# Nanobody substitutions against a Mor transcription activator domain-containing protein from Levilactobacillus

Target sequence: MNLDEIENWQGLYRELAQVVGPEVTKTLCAYYGGSQVNFPKRLWDPQREALTIQREWVAGTSVSQLARQHNYSSRTIRRILAKFSA

Starting nanobody, numbered sequentially along the chain: QVQLVESGGGLVQAGGSLRLSCAASGFTVKIILSRWYRQAPGKEREWVAAILVASGSTYYADSVKGRFTISRDNAKNTVYLQMNSLKPEDTAVYYCNVVAIDRNGNLYDYWGQGTQVTVSA

Structure prediction before any mutation:
Amino acid sequence: MNLDEIENWQGLYRELAQVVGPEVTKTLCAYYGGSQVNFPKRLWDPQREALTIQREWVAGTSVSQLARQHNYSSRTIRRILAKFSA
Amino acid sequence: QVQLVESGGGLVQAGGSLRLSCAASGFTVKIILSRWYRQAPGKEREWVAAILVASGSTYYADSVKGRFTISRDNAKNTVYLQMNSLKPEDTAVYYCNVVAIDRNGNLYDYWGQGTQVTVSA
Repeated sequence: MNLDEIENWQGLYRELAQVVGPEVTKTLCAYYGGSQVNFPKRLWDPQREALTIQREWVAGTSVSQLARQHNYSSRTIRRILAKFSA
Repeated sequence: QVQLVESGGGLVQAGGSLRLSCAASGFTVKIILSRWYRQAPGKEREWVAAILVASGSTYYADSVKGRFTISRDNAKNTVYLQMNSLKPEDTAVYYCNVVAIDRNGNLYDYWGQGTQVTVSA
């Protein structure tokens, strides 16, 4: 069995190799194999995004506009902004 | 019943200073943000400065940074705008704005009537 052939890899690593290539996939396996890793839906840091939302809001950007620009509901925007009222 | 009362506007020579005040009264919801806006004749209203009530953090438009200072007296429920090194371009009606929050998290904007600031060359 040739372990450099992607068809011999576990299904998860074959899928990863299609996305990021076999060499990056081998690196991920070497560093994180055996670990539990949850991939958040959003790439960016939620605390940094909340600060950005707050800065735009203090400068007059409306809740509805923030919701559209950041792909959140208005309810989520209000919840983020409420954290700055304490 | 809810009132925002602005004062301190007037006529001043370029390079001079003015201090605007905005006193809030009658609020039954919690004020969380105070802002100043201005509107020059024939122009859109523009944001000038803001202060968060809880943290005391201040924010400024680039055109006024280093010249204007926003501050708040929480005991008097009053926000101030200290305007230094005034320029003819600062001539505008200045508006106080507050944002309040109710127990359900709904946000409400309130506006003052405006005070005229005129900076002569």

All structures and binding changes described here are computational predictions, not experimental observations.

## Candidate 1: I32V

What happens when I32, in the binder's CDR1, is shortened to valine?

Prediction: The substitution is neutral, so the starting design remains the current lead. I32 lies against target W57 and S85, whereas valine keeps only S85. Binder L107 meanwhile picks up target L81, which may offset the loss.

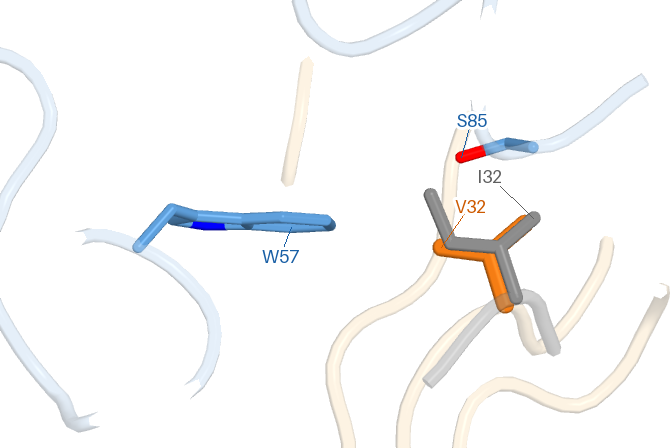
I32V near target W57 and S85, with the old side chain gray, the new one orange and target residues blue. In every panel, a dashed line is a polar contact in that particular model; the description keeps to bonds found in a majority of the models.

## Candidate 2: I32D, Y59L, L107V

How does the binder fare with I32D in CDR1, Y59L in CDR2 and L107V in CDR3?

Prediction: The combination is severely damaging and is discarded. The model cannot place this binder reliably. In the current lead, I32 and L107 meet target W57, while Y59 covers target V58 and hydrogen-bonds to Q54. Adding charge and shrinking side chains could both disturb this largely nonpolar surface, but their effects cannot be separated here.

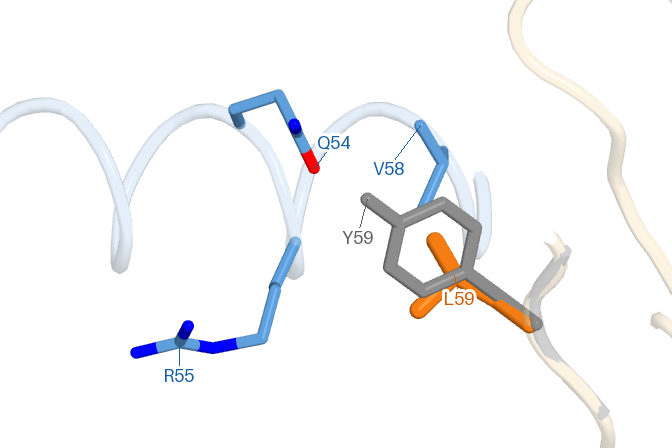
Y59L laid onto the earlier design's pose, with target Q54, R55 and V58.

## Candidate 3: Y59M

Can methionine stand in for the binder's Y59?

Prediction: Y59M is harmful and is not kept. It yields no dependable pose. Methionine is hydrophobic but flexible, lacking both the flat ring that rests on target V58 and the hydroxyl available to Q54.

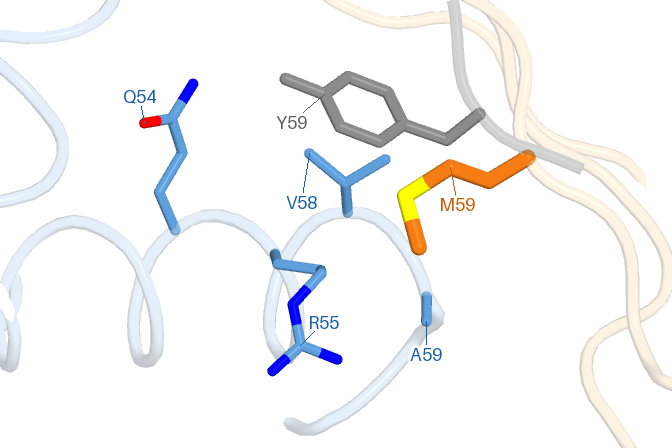
Y59M with target Q54, R55, V58 and A59.

## Candidate 4: Y59H

What about histidine at the same position?

Prediction: This too is deleterious, leaving the current lead unchanged. The binder's placement is again uncertain. Histidine offers a ring and hydrogen-bonding groups, but is smaller and more polar than tyrosine. With the methionine result, this suggests that target V58 suits a larger aromatic partner.

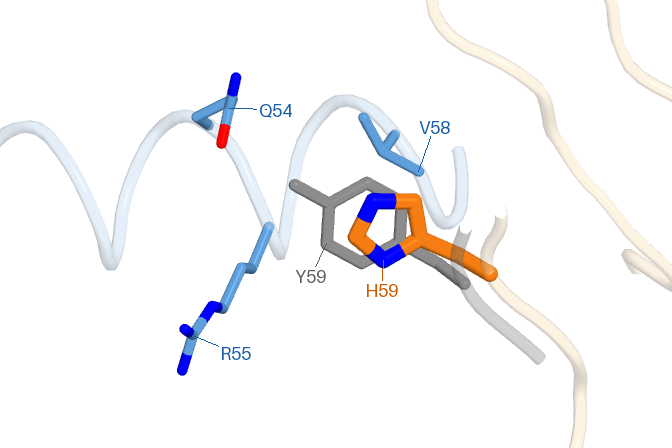
Y59H with target Q54, R55 and V58.

## Candidate 5: L107V

What does L107V in CDR3 do on its own?

Prediction: It is strongly harmful and is dropped. Leucine reaches target W57, and with valine no convincing complex emerges, plausibly because the shorter side chain cannot span that distance. This substitution alone could account for candidate 2's result, though it does not clear the other changes made there.

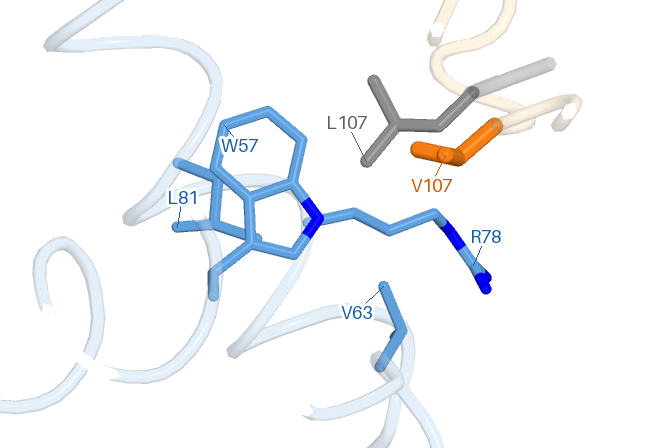
L107V with target W57, V63, R78 and L81.

## Candidate 6: A50F, L107I

What follows from pairing A50F in CDR2 with L107I?

Prediction: The pair is far inferior by the score, and neither is retained. No trustworthy pose is found. Binder A50 sits against target V58, where phenylalanine may be too bulky. Isoleucine, like valine, branches close to the backbone and may reach target W57 less well than leucine. Either could be responsible.

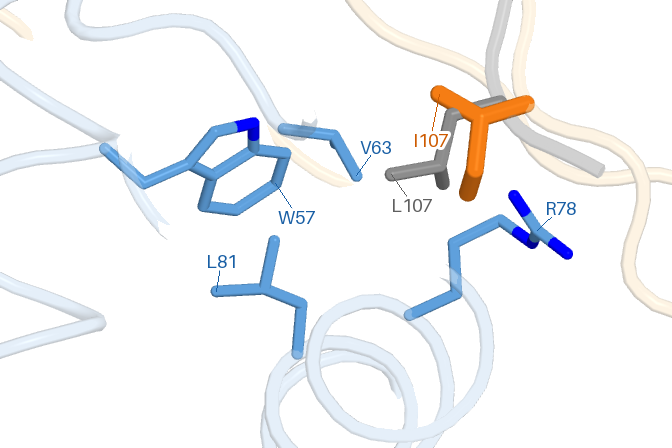
L107I laid onto the earlier design's pose, with target W57, V63, R78 and L81.

## Candidate 7: L52N, G105D, L107F

How does L52N in CDR2 combine with G105D and L107F in CDR3?

Prediction: Together they are advantageous, and all three enter the current lead. F107 keeps leucine's contact with target W57 and extends to R78 and L81, as suits a broad ring among nonpolar side-chain atoms. N52 gives up target V58 and only grazes F84 and S85, while binder A50 also loosens from V58. D105 brushes target R78, as glycine did, and now A82. The wider reach of F107 is an attractive explanation, but it is not tested alone.

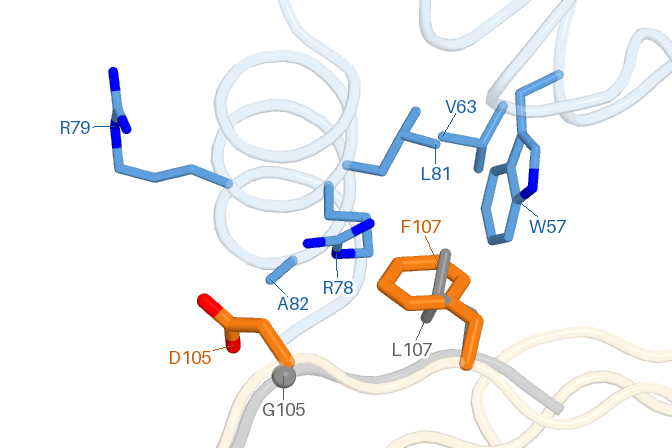
L107F and G105D with target W57, V63, R78, R79, L81 and A82.

## Candidate 8: I32Q, A50F, N52V

What do I32Q, A50F and N52V do to the current lead?

Prediction: They are highly deleterious and are set aside. The model finds no settled arrangement. Glutamine puts a polar group where isoleucine meets target W57 and S85, and valine removes an amide near target F84. A50F, beside target V58, has again accompanied a steep decline, which hints at crowding without proving it.

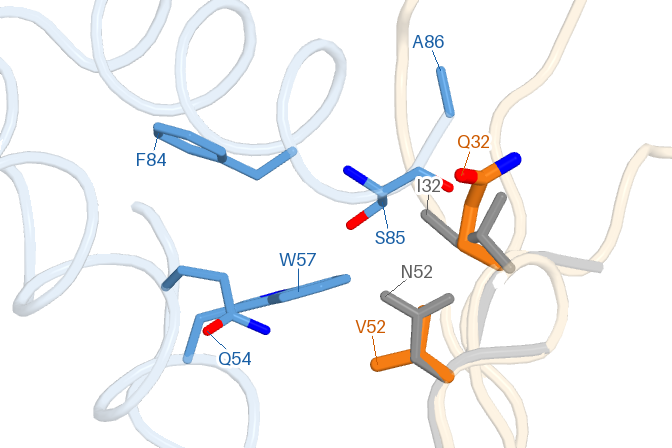
I32Q and N52V laid onto the earlier design's pose, with target Q54, W57, F84, S85 and A86.

## Candidate 9: L33W

What is the effect of tryptophan in place of L33, in the binder's CDR1?

Prediction: L33W is damaging, so leucine stays. Tryptophan retains target W57 and V58, adds Q54 and hydrogen-bonds to the L81 backbone, but the pose shifts. Binder I32 trades target W57 and S85 for A82, and binder R35 rests against W57 instead of hydrogen-bonding to its backbone. A new salt bridge from binder D105 to target R75 does not rescue the result. The new contacts apparently fail to repay those displaced.

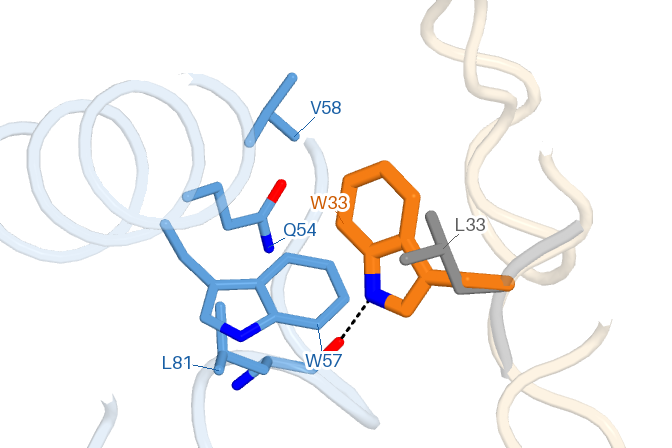
L33W with target Q54, W57, V58 and L81, the old binder laid onto the new pose.

## Candidate 10: A50S, I101M

How do A50S in CDR2 and I101M in CDR3 perform together?

Prediction: The pair is beneficial and joins the current lead. Where alanine only skims target V58, serine fits against it and hydrogen-bonds to its backbone, a job suited to a small polar side chain. M101 contacts target A82, as isoleucine did. Elsewhere, binder A54 meets target S85, D105 forms a backbone hydrogen bond with target R78, and F107 reaches target V63. Serine's bond may contribute, but the gain belongs to the pair.

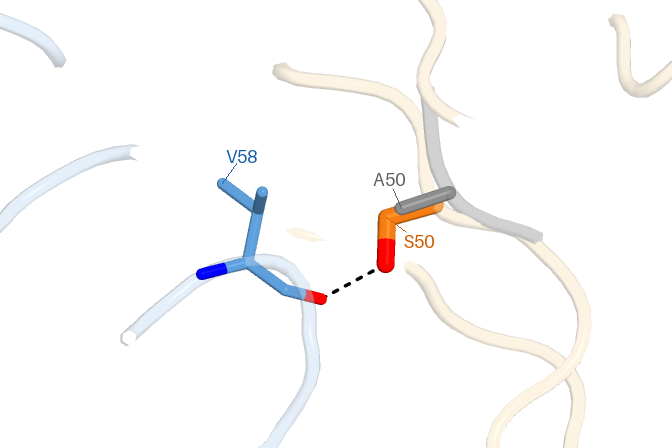
A50S with target V58.

## Candidate 11: I32V

What does I32V do in this altered background?

Prediction: This time it is helpful, and it is carried forward. Valine now preserves isoleucine's contacts with both target W57 and S85, and binder D105 settles against target A82. However, binder A54 leaves target S85, F107 leaves V63, and Y59 loses its hydrogen bond to Q54. These contacts do not readily explain the gain. The contrast with candidate 1 shows that a substitution's predicted value depends on its surroundings.

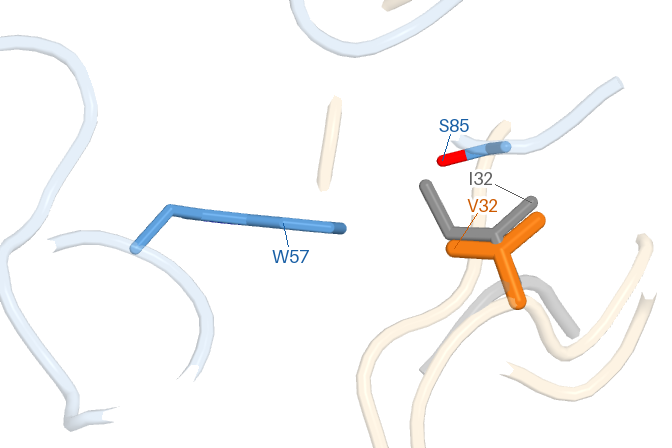
I32V with target W57 and S85.

## Candidate 12: L33V, N106L

What results from L33V in CDR1 with N106L in CDR3?

Prediction: The outcome is very harmful, and the current lead stands. V33 still meets target W57 and V58, and L106 lies against target R78, which asparagine hardly reached. Binder K30 gains a hydrogen bond to the target's S85 backbone, and R35 gains contact with V58 while framework W47 loses its packing there. So modest a rearrangement leaves the large decline unexplained.

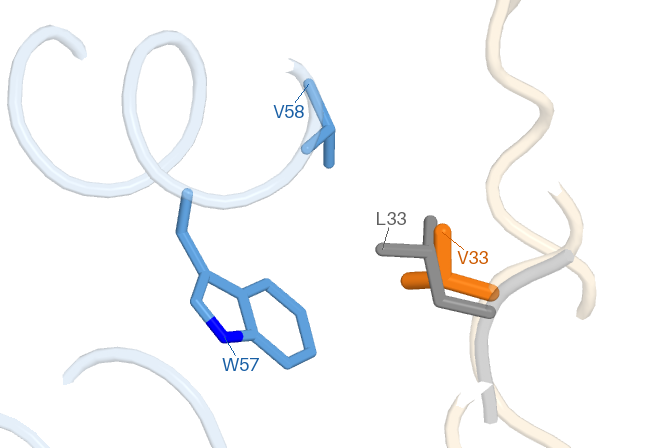
L33V with target W57 and V58.

## Candidate 13: V32I, S50A, F107L

What if binder positions 32, 50 and 107 return to their starting residues?

Prediction: The candidate is inferior by the score, so V32, S50 and F107 remain. I32 touches the same target residues as valine, but A50 loses the hydrogen bond to target V58, and L107 holds W57 without R78 or L81. Binder D105 leaves target A82, although R35 gains packing with V58. The losses fit useful roles for serine and phenylalanine, yet undoing I32V could itself explain the decline.

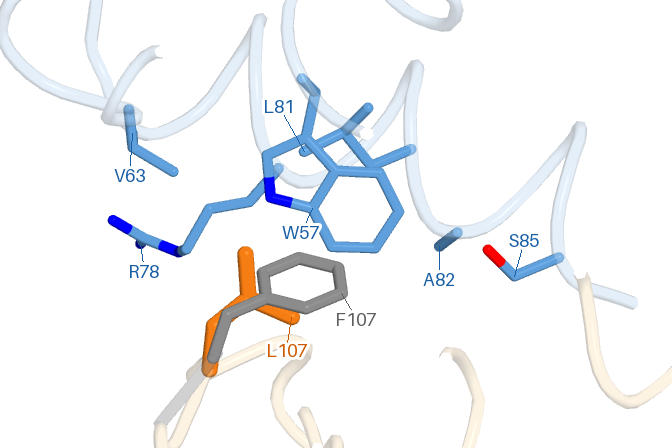
F107L with target W57, V63, R78, L81, A82 and S85.

## Candidate 14: K30D, V32I, L33I

How does CDR1 respond to K30D, V32I and L33I together?

Prediction: The set is badly damaging and is not adopted. K30 has only a glancing contact with target S85, and aspartate makes no lasting one. I32 keeps target W57 and S85, and I33 keeps W57 and V58. Binder F107 gains target V63 as D105 loses A82. Charge reversal or altered branching might matter, but the contacts identify no clear cause.

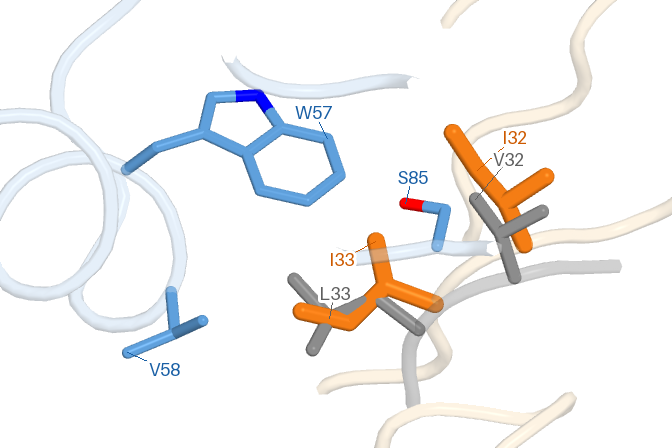
L33I and V32I with target W57, V58 and S85.

## Candidate 15: L33Y

How does tyrosine fare at binder position 33?

Prediction: L33Y is strongly deleterious, and leucine is retained. The binder can no longer be positioned with confidence. Since tryptophan also does worse, and valine and isoleucine appear only in much poorer combinations, the site beside target W57 and V58 seems to prefer leucine's particular size and shape.

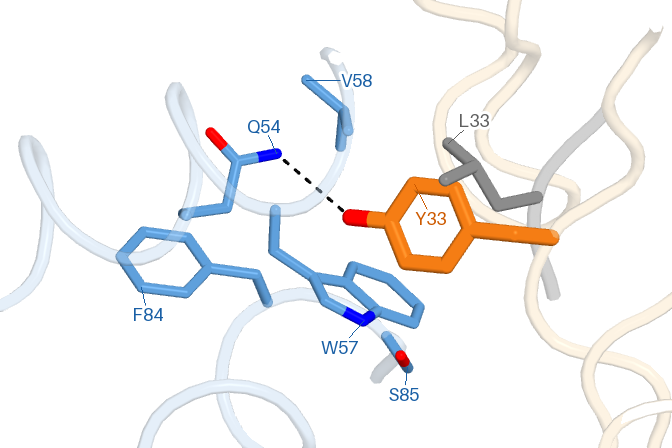
L33Y with target Q54, W57, V58, F84 and S85.

## Candidate 16: K30H, L33W, N52F

What comes of combining K30H and L33W in CDR1 with N52F in CDR2?

Prediction: By the score this candidate is far inferior, and it is rejected. It has no reliable pose. Histidine replaces a lysine at the fringe of target S85, and tryptophan repeats a substitution already unfavorable alone. Phenylalanine cannot supply the side-chain hydrogen bonding of N52, which in the current lead bonds to the target's F84 backbone. Their separate costs are unknown.

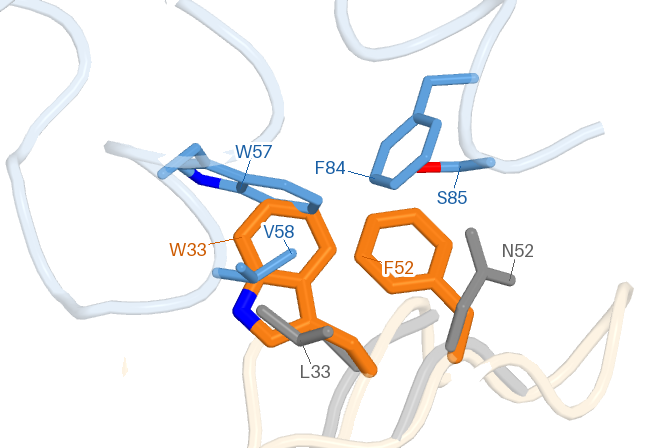
L33W and N52F laid onto the earlier design's pose, with target W57, V58, F84 and S85.

## Candidate 17: N52E, N104R, D105K

What is the effect of N52E in CDR2 with N104R and D105K in CDR3?

Prediction: These substitutions are harmful as a group, and none is kept. E52 hydrogen-bonds to target Q54 instead of the F84 backbone. R104 lacks even asparagine's faint contact with target R78, while K105 preserves contact with A82. Binder Y59 regains its bond to target Q54 and M101 reaches S85, but W47 loses packing with V58. Added positive charge near target R78 may be repulsive, though the change at position 52 could matter as much.

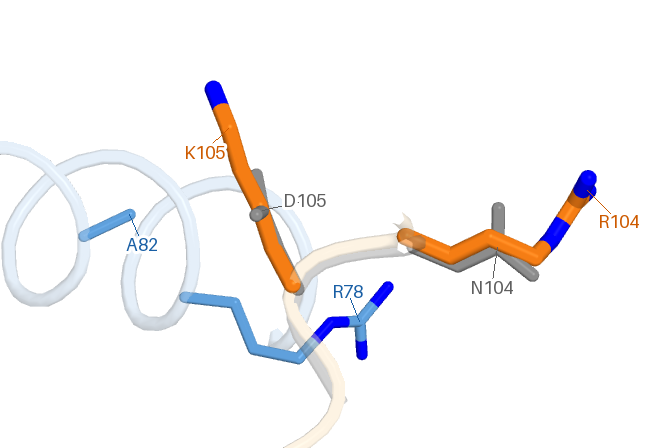
D105K and N104R with target R78 and A82.

## Candidate 18: R35H, M101I

How does the binder fare with R35H in CDR1 and M101I in CDR3?

Prediction: The pair is severely deleterious, and the current lead is unchanged. No credible pose remains. R35 hydrogen-bonds to the backbone of target W57 and V58, which histidine may be too short to reach. Isoleucine at 101 contacted target A82 in earlier leads, as methionine does now, so R35H is the likelier cause, although it is not isolated.

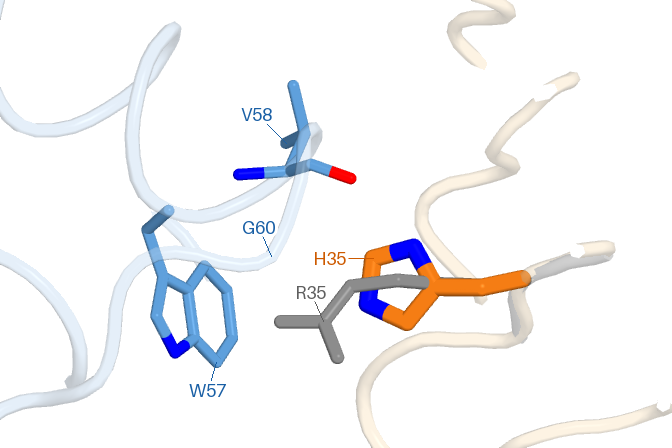
R35H laid onto the earlier design's pose, with target W57, V58 and G60.

## Candidate 19: K30Q, R35K

What happens with K30Q and R35K, both in CDR1?

Prediction: The combination is very damaging and is not taken up. The complex again cannot be modelled confidently. Lysine keeps the charge at 35 but lacks arginine's flat guanidinium group, which can bridge neighboring backbone carbonyls such as those of target W57 and V58. Because binder K30 only brushes target S85, suspicion falls mainly on R35K, without excluding K30Q.

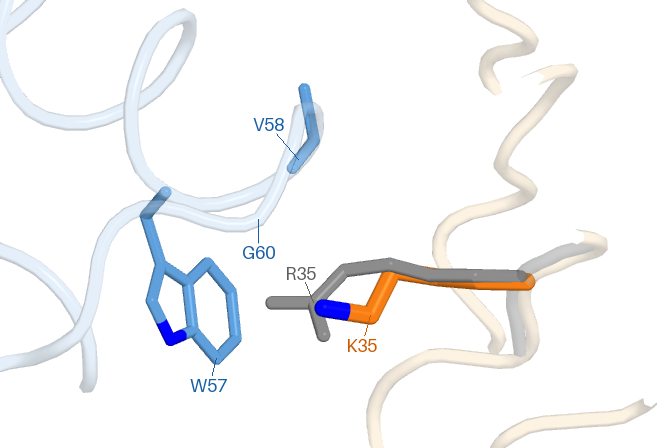
R35K with target W57, V58 and G60.

## The resulting design

The best design overall is candidate 11, carrying I32V, A50S, L52N, I101M, G105D and L107F. It is far superior to the starting nanobody by the score, and its predicted interface is moderately confident.

Final sequence: QVQLVESGGGLVQAGGSLRLSCAASGFTVKIVLSRWYRQAPGKEREWVASINVASGSTYYADSVKGRFTISRDNAKNTVYLQMNSLKPEDTAVYYCNVVAMDRNDNFYDYWGQGTQVTVSA

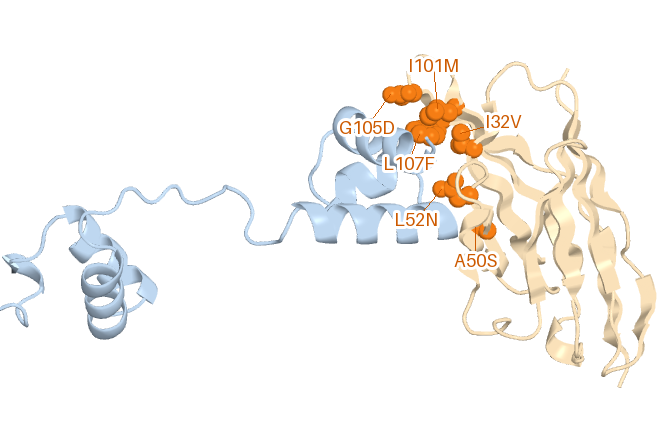
The whole final complex, with the target pale blue, the binder pale orange and side chains that differ from the start as orange spheres.

## What this target wants from a binder

The predictions favor close nonpolar packing around the target's helical W57 and V58. Binder V32, L33, V99 and F107 surround W57, while L33, W47, S50 and Y59 cover V58. Position 32 suits a small hydrophobic residue, 33 leucine and 59 tyrosine, apparently more for its ring than its hydrogen bond. Position 107 seems to need reach, with phenylalanine extending to target R78 and L81. M101 and D105 complete the surface against target A82.

The favored polar contacts are to the target's backbone: binder R35 to W57 and V58, W47 and a small S50 to V58, and N52 to F84.

The clearest changes to avoid, each predicted to be damaging alone, are tryptophan or tyrosine at binder position 33, methionine or histidine at 59, and valine at 107. Combined substitutions argue more tentatively against replacing R35, or placing polar residues at 32, bulk at 50, or positive charge at 104 and 105.